Client: My target is a bacterial TerB family tellurite resistance protein, or possibly one domain of it, and I have an 83-residue minibinder.

Target sequence: METKQKLPDLTREEFEVFLLIYVGHVDYNFSENEKEFIKKRTAPATFTKLFSLFLQNNDFFSLKIILKHKDKYYDSEESRHKLFLLLKDIFHIDGEYSRIEKVFVSFFQRLPNF

Starting binder: PKVLEEAIKIFEEKDETVPVEEAKEIIEKKLEKVKKEGNELAYNLLNILYVFVEAFEEKGTVSKKDLVELLEEMEEVIEEKEN

Structure prediction before any mutation:
């Protein structure tokens, strides 16, 4: 399927916030602790902007946004390691290991050129 | 009962590499089924797998091992939420 939808251009900081919002929501258990974790990393206006962007898009389009920026910002071993540490932090906020963390780590590790 | 078992079995019967178009068709059929059943978690996880397969469009094929292992990991998520 060919798409002509224009994907938004996000800064590195904006992309990380968007990614955290997406992964925190994927199992429909986006906790206040997870929201506070994300809000500590960015300005309130930035969080509001990106949460609105997330709500305007279906999951498929949100994933396309993520993959567009992954290649731009996480193209080195060091930056990819930081991404995995960030995912670990948000998935462990309530002190529990999440099976969904394993899915996302595995997803990124198996991508071509990742 | 395992929600993704049919998809896993279909991919397990394939060669070591699967054409991207074939993998997309299989996943699309499963997406329709789980959407009709109202299984929102499985639907979201299968969308993740679909986008994964799309990442291999330039290569033309995707690893059977990767598809099966991702599906198995996704099934664990579904089982965790049901308990």
């Amino acid at each position: 399927m060919e798409t002509k939808q224009k994907l938004p251009d996000l800064t590195r900081e904006e992309f990380e916030v968007f990614l955290l919002i997406y992964v925190g929501h994927v199992d429909y258990n986006f906790s206040e602790n997870e929201k506070e974790f994300i809000k500590k990393r960015t300005a309130p206006a930035t969080f509001t902007k990106l949460f609105s962007l997330f709500l305007q898009n279906n999951d498929f389009f949100s994933l396309k946004i993520i993959l567009k920026h992954k290649d731009k910002y996480y193209d080195s071993e060091e930056s990819r390691h930081k991404l995995f540490l960030l995912l670990k932090d948000i998935f462990h906020i309530d002190g529990e290991y999440s099976r969904i963390e394993k899915v996302f780590v595995s997803f990124f590790q198996r991508l071509p050129n990742f | 009962p395992k929600v993704l078992e049919e998809a896993i079995k279909i991919f397990e019967e394939k060669d070591e590499t699967v054409p991207v178009e074939e993998a997309k068709e299989i996943i699309e059929k499963k997406l329709e089924k789980v959407k009709k059943e109202g299984n929102e978690l499985a639907y979201n996880l299968l969308n993740i797998l679909y986008v994964f397969v799309e990442a291999f469009e330039e290569k033309g094929t995707v690893s059977k091992k990767d598809l099966v292992e991702l599906l198995e990991e996704m099934e664990e998520v579904i089982e965790e939420k049901e308990n």

What is the site like?

Consultant: It is mostly helical. The target's Phe60, Leu63, Leu67, Ile100, Val103, Phe104 and Phe107 provide a hydrophobic surface, accompanied by basic Arg99, Lys102 and Arg110 and a loop carrying Asp27 and Tyr28. The binder meets it with helix 3 (interface positions 40 to 56) and helix 4 (66 to 81). All structures and binding effects here are computed, not measured, and may be mistaken.

Client: Each trial mutates the baseline, the best design so far. What does p.Asp66Lys do?

Consultant: Computed binding goes down sharply. Asp66, on binder helix 4, forms a salt bridge with the target's Arg110. Lysine reverses the charge, probably turning attraction into repulsion, and no reliable pose emerges.

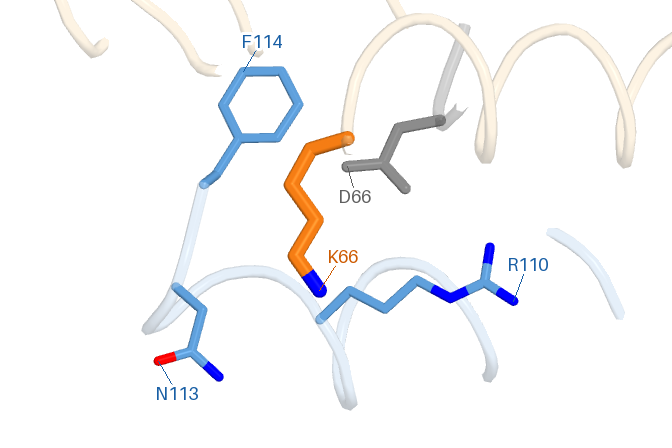
The p.Asp66Lys mutation near target Arg110, with the old side chain gray, the new one orange and target residues blue. Each close-up shows one of several predicted models, with close polar atoms joined by dashes; the text counts only contacts that most of the models share.

Client: And p.Glu69Gln with p.Leu70Phe, on the same helix?

Consultant: The modelled interaction gets much weaker. Binder position 69 trades its salt bridge with target Arg110 for a hydrogen bond. Phe70 still touches target Ser106 but lies against Phe107 instead of Arg110. Lost charge or added bulk could be responsible.

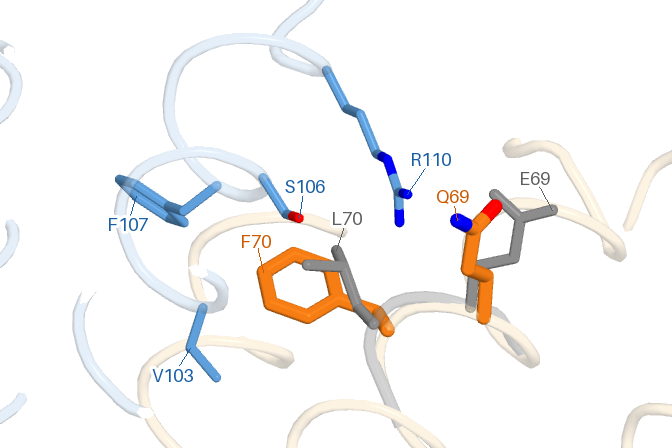
Mutations p.Glu69Gln and p.Leu70Phe beside target Ser106, Phe107 and Arg110.

Client: What about p.Tyr50Lys with p.Phe52Tyr, on helix 3?

Consultant: That pair is predicted to bind far worse, with no dependable pose. In the baseline, Tyr50 rests on target Phe60, and Phe52 on target Phe107, Arg110 and Leu111. Both mutations bring polar groups toward hydrophobic surface, so either might be costly.

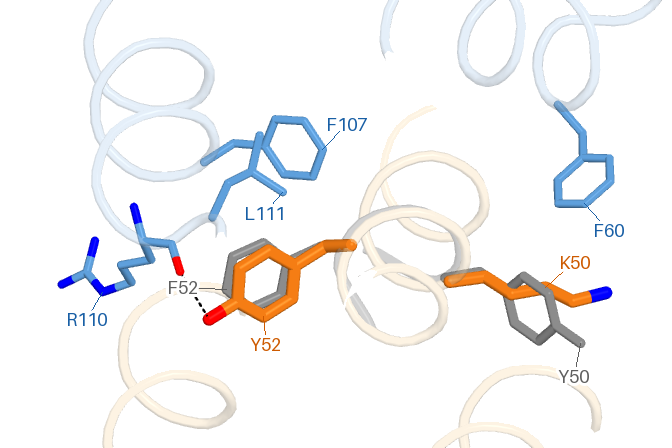
Mutations p.Tyr50Lys and p.Phe52Tyr with target Phe60, Phe107, Arg110 and Leu111.

Client: How do p.Glu40Tyr and p.Leu41Ala fare?

Consultant: Computed binding goes down. On helix 3, Glu40 and Leu41 lie against the target's Tyr28 and Asp27, respectively, and neither replacement keeps a lasting contact. Binder Asn44 also loses its hydrogen bonds to target Tyr28 and Asp59. Although binder Asn47 gains target Phe60, the hold on the loop seems to loosen.

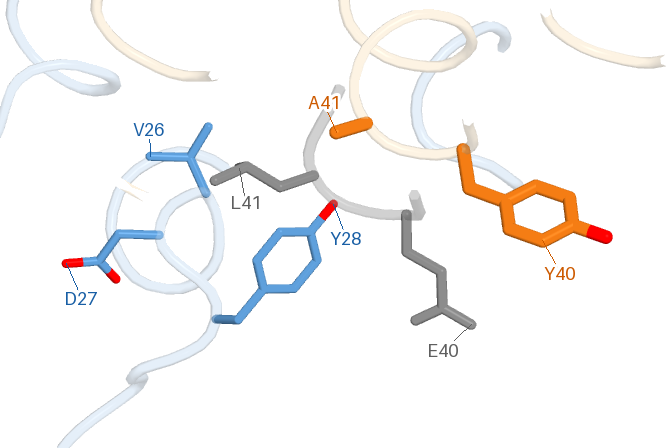
Mutations p.Glu40Tyr and p.Leu41Ala at the target's Val26, Asp27 and Tyr28.

Client: What happens with p.Asn47Phe?

Consultant: The design is predicted to bind much worse. Asn47, on helix 3, only grazes target Asp59 and Leu63. A phenyl ring may not fit there, but without a trustworthy pose that is a guess.

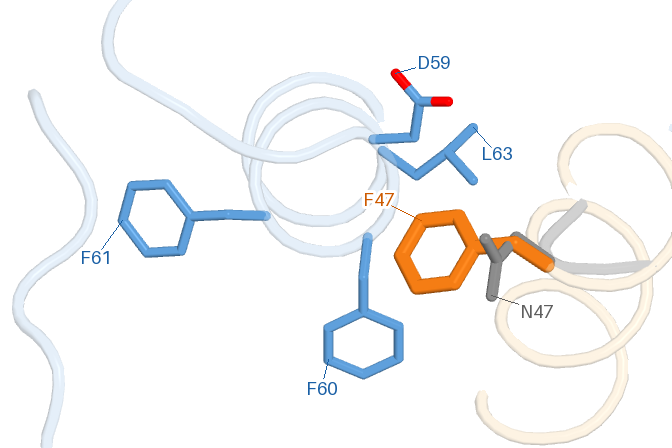
The p.Asn47Phe variant laid onto the baseline pose, near target Asp59, Phe60 and Leu63.

Client: And p.Glu73Asn, on helix 4?

Consultant: The modelled interaction gets weaker. Like glutamate, asparagine touches target Lys102 and hydrogen-bonds to Ser106, and it adds Val103. However, binder Glu69 and Leu70 stop packing against target Arg110, while Leu70 picks up Phe107. Removing an acid between two basic target residues is a plausible cause.

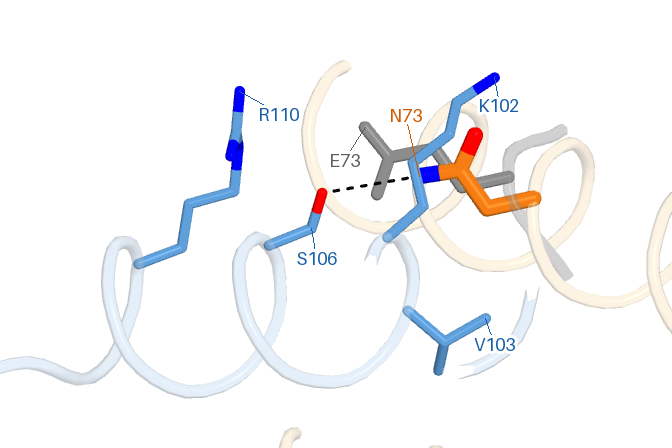
The p.Glu73Asn mutation among target Lys102, Val103, Ser106 and Arg110.

Client: What do p.Glu40Lys and p.Asn44Ser do?

Consultant: Computed binding goes up, and this becomes the baseline. On helix 3, Lys40 keeps the contact with target Tyr28. Ser44 retains hydrogen bonds to target Tyr28 and Asp59, though not the one to Val26's backbone, and binder Lys81 gains one to the backbone of target Asp27. Lysine may suit the acidic neighborhood, or serine may fit more easily; the pair doesn't separate these effects.

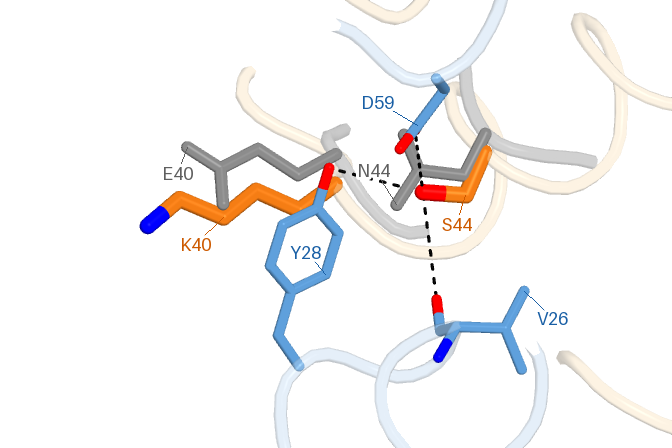
Mutations p.Glu40Lys and p.Asn44Ser beside target Val26, Tyr28 and Asp59.

Client: How about p.Val51Met with p.Phe52Trp?

Consultant: Together they are predicted to bind far worse. Val51 nestles against target Phe60, Leu63 and Leu67, whereas methionine merely brushes Leu67 and its surroundings. Trp52 keeps the phenylalanine's partners and hydrogen-bonds to the backbone of target Phe107. Despite new contacts elsewhere on helix 3, binder Tyr50 and Glu54 leave target Phe60, and Leu41 leaves target Asp27. The extra bulk seems to displace the helix.

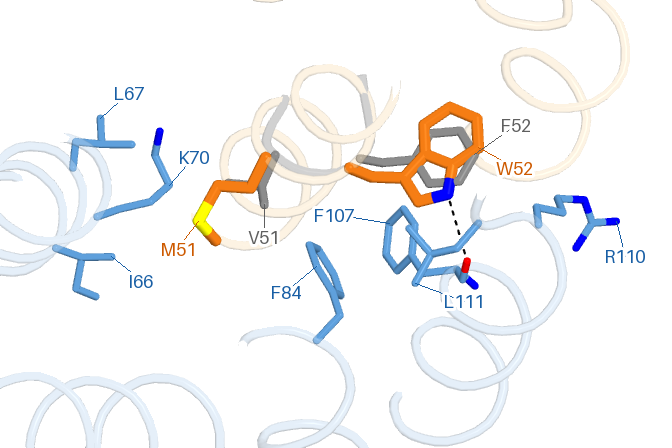
Mutations p.Val51Met and p.Phe52Trp, with the old binder laid onto the new pose, near target Leu67, Phe107, Arg110 and Leu111.

Client: What does p.Glu76Met do on helix 4?

Consultant: Computed binding stays about level, so the baseline stands. Glu76 forms a salt bridge with target Lys102, while methionine finds no stable partner. Binder Glu80's bridge to target Arg99 and Lys81's hydrogen bond to target Asp27 also vanish. Perhaps water competes well enough that these links add little.

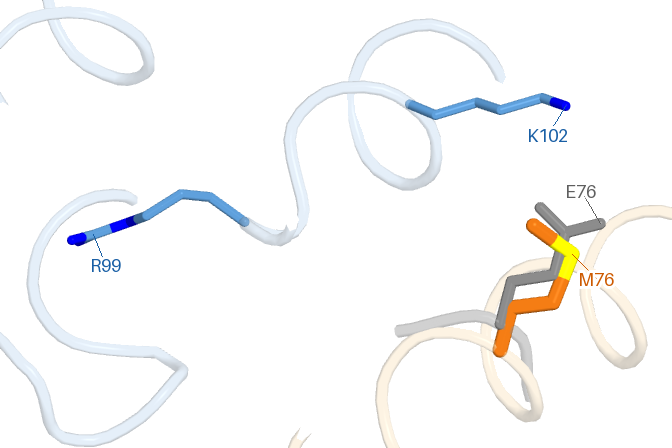
The p.Glu76Met mutation near target Arg99 and Lys102.

Client: And p.Leu41Arg with p.Glu73Arg?

Consultant: The modelled interaction gets far weaker, and no credible pose remains. In this baseline, Leu41 touches target Asp27, and Glu73 forms a salt bridge with target Arg110 besides contacting Lys102 and Ser106. Arg73 would probably be repelled there, though Arg41 may contribute too.

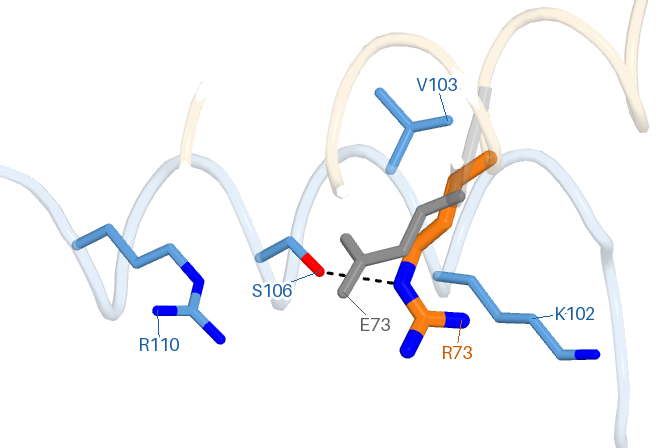
The p.Glu73Arg mutation among target Lys102, Ser106 and Arg110.

Client: What about p.Glu73Asp with p.Glu80Gln, both on helix 4?

Consultant: The pair is predicted to bind about as well, and isn't kept. The shorter Asp73 gives up target Ser106 and Arg110 but forms a salt bridge with Lys102. Gln80 still rests on target Arg99, without a salt bridge. An acid at 73 can apparently serve either basic neighbor.

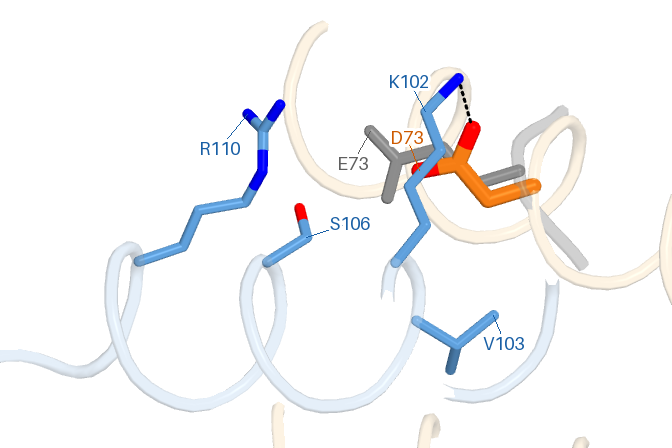
The p.Glu73Asp mutation with target Lys102, Ser106 and Arg110.

Client: How do p.Phe52Tyr and p.Glu73Val fare?

Consultant: Computed binding goes down steeply. Tyr52 keeps target Phe107, Arg110 and Leu111. Val73 touches target Lys102 and Val103 but can make neither the hydrogen bond to Ser106 nor the bridge to Arg110. That loss may matter, as may tyrosine's hydroxyl in a largely nonpolar spot.

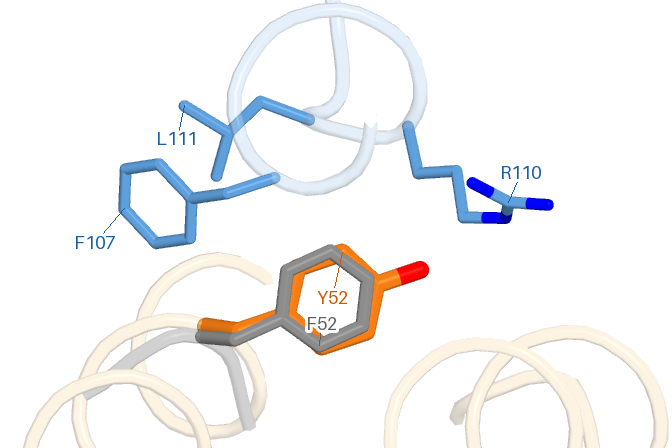
The p.Phe52Tyr mutation against target Phe107, Arg110 and Leu111.

Client: And p.Phe52Gln?

Consultant: The modelled interaction gets much weaker, with no convincing pose. An amide replaces the ring that lies against target Phe107 and Leu111. As the only mutation here, it suggests that binder position 52 needs a hydrophobic side chain.

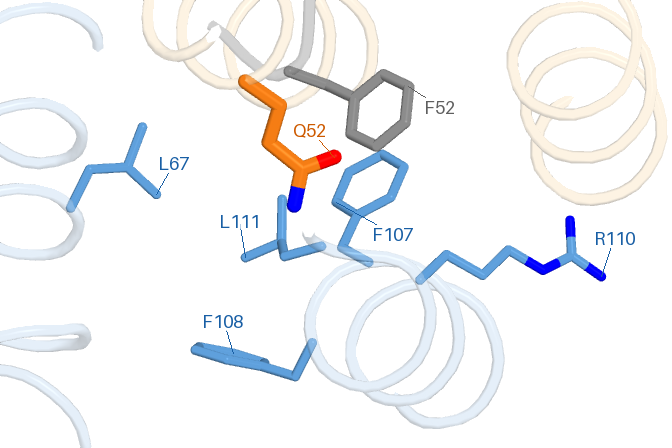
The p.Phe52Gln mutation near target Leu67, Phe107, Arg110 and Leu111.

Client: What happens with p.Phe52Leu and p.Val77Ala?

Consultant: This design is predicted to bind better and becomes the baseline. Leu52 keeps target Phe107, Arg110 and Leu111, and Ala77, on helix 4, keeps target Arg99 and Ile100. Binder Leu41 gains target Ile100, and Val51 gains target Phe107, although Glu69 and Leu70 lose packing around target Arg110. Smaller nonpolar side chains may let the helices settle more snugly, but neither mutation can take sole credit.

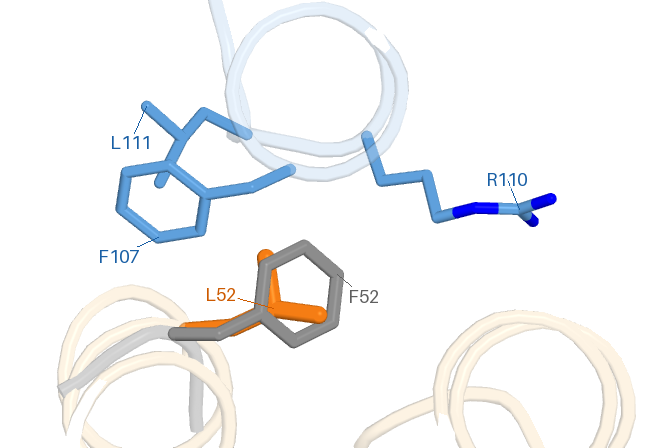
The p.Phe52Leu mutation against target Phe107, Arg110 and Leu111.

Client: What about p.Glu69Leu with p.Glu73Asp?

Consultant: The modelled interaction hardly changes, and the baseline stays. Both binder positions lose their salt bridges to target Arg110, but Leu69 leans against that arginine, and Asp73 again pairs with target Lys102. So the charge at 69 looks dispensable, at least in this combination.

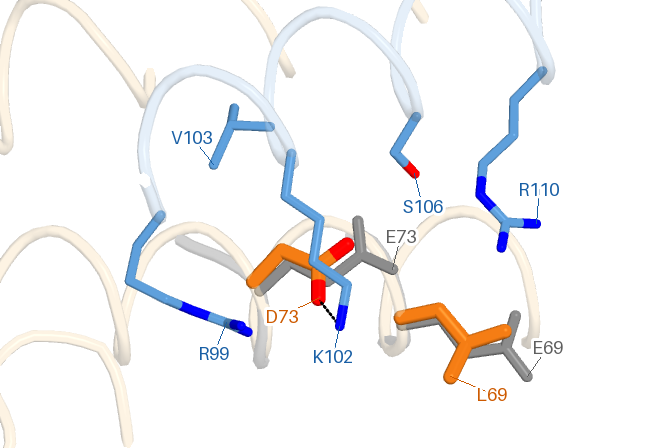
Mutations p.Glu69Leu and p.Glu73Asp near target Lys102, Ser106 and Arg110.

Client: And p.Tyr43Arg with p.Ser44Leu, on helix 3?

Consultant: Computed binding goes down a long way. Tyr43 only skims target Asp59, and arginine makes no lasting contact. Ser44 here hydrogen-bonds to target Asp59 and the Val26 backbone, whereas leucine just presses against Tyr28 and Asp59. Binder Leu41, Asn47 and Glu76 lose contacts too. A nonpolar group in that polar niche is a likely cost, though it isn't isolated.

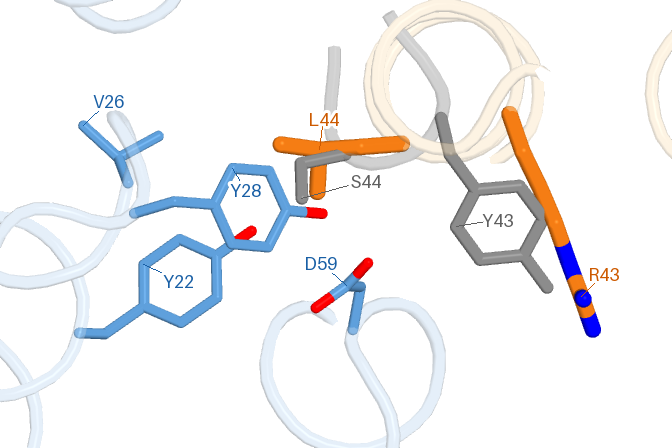
Mutations p.Tyr43Arg and p.Ser44Leu beside target Val26, Tyr28 and Asp59.

Client: What does p.Glu76Asn do?

Consultant: It is predicted to bind much the same and isn't carried forward. Glu76 now bridges target Arg99 and Lys102, while asparagine scarcely reaches Arg99; binder Lys81 gains target Ile100. As with methionine, these salt bridges appear expendable.

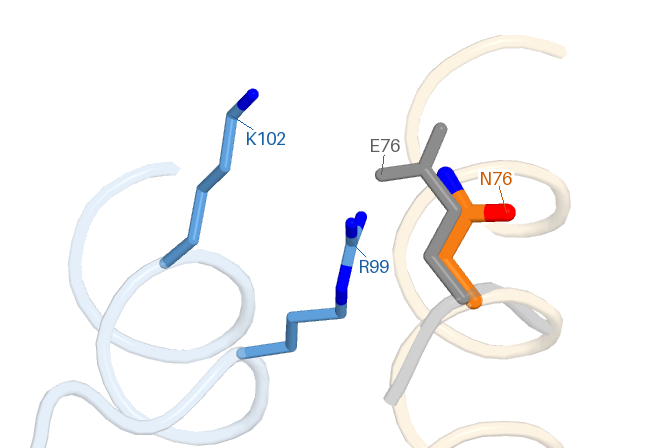
The p.Glu76Asn mutation near target Arg99 and Lys102.

Client: How does p.Leu41Ala fare alone?

Consultant: The modelled interaction gets weaker. Leu41 lies against target Asp27 and Ile100, and alanine holds neither, presumably because it is too short.

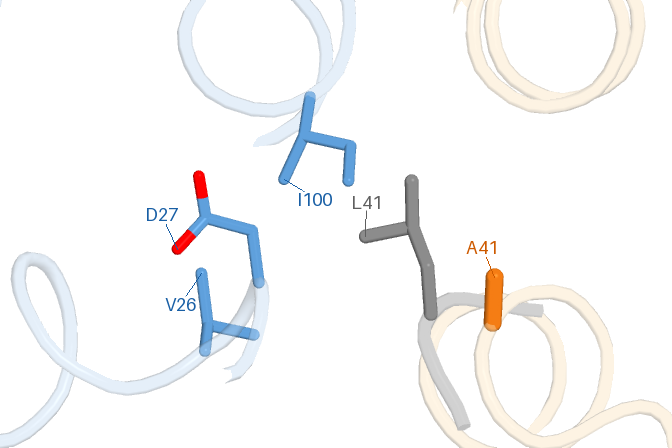
The p.Leu41Ala mutation facing target Val26, Asp27 and Ile100.

Client: And p.Leu41Phe?

Consultant: Computed binding goes up, making this the baseline. Phenylalanine keeps target Asp27 and Ile100 and adds Val26. Together with the alanine result, this suggests that the position rewards a large hydrophobic side chain filling the space between the target's loop and Ile100.

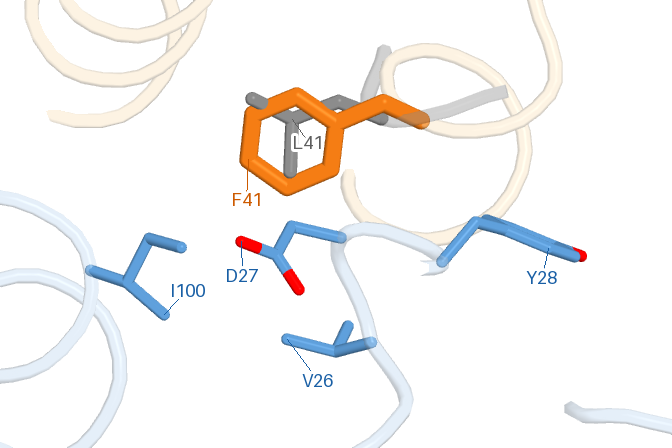
The p.Leu41Phe mutation with target Val26, Asp27, Tyr28 and Ile100.

Client: Which design is best overall?

Consultant: The one carrying p.Glu40Lys, p.Leu41Phe, p.Asn44Ser, p.Phe52Leu and p.Val77Ala. It is predicted to bind far better than the start, with a confidently modelled interface.

Final binder: PKVLEEAIKIFEEKDETVPVEEAKEIIEKKLEKVKKEGNKFAYSLLNILYVLVEAFEEKGTVSKKDLVELLEEMEEAIEEKEN

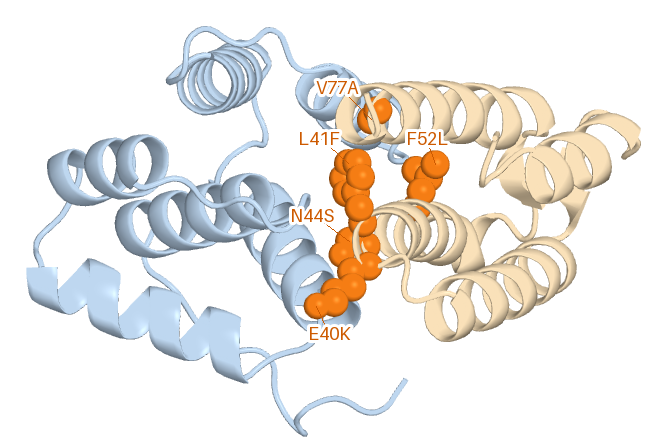
The final complex, with the target pale blue, the binder pale orange and side chains that differ from the start as orange spheres.

Client: So what does this target want from a binder?

Consultant: The predictions favor a closely fitted hydrophobic center on helix 3. Binder Ile48, Val51 and Leu52 cover the target's Leu63, Leu67, Phe104, Phe107 and Leu111, with Tyr50 on target Phe60; Ile48 itself is untested. At the target's loop, they favor a large hydrophobe at binder position 41 and a small hydrogen-bond donor at 44. The benefits of Ser44 with Lys40, and Leu52 with Ala77, appear only as pairs.

On helix 4, they favor acids at 66 and 73, facing target Arg110 and Lys102, while the charges at 69, 76 and 80 look more negotiable. They argue against positive charge at 66 or 73, a neutral residue at 73, a polar one at 52, alanine at 41 and phenylalanine at 47. Added bulk at 44, 51, 52 or 70 also looks risky, though that evidence comes only from paired mutations.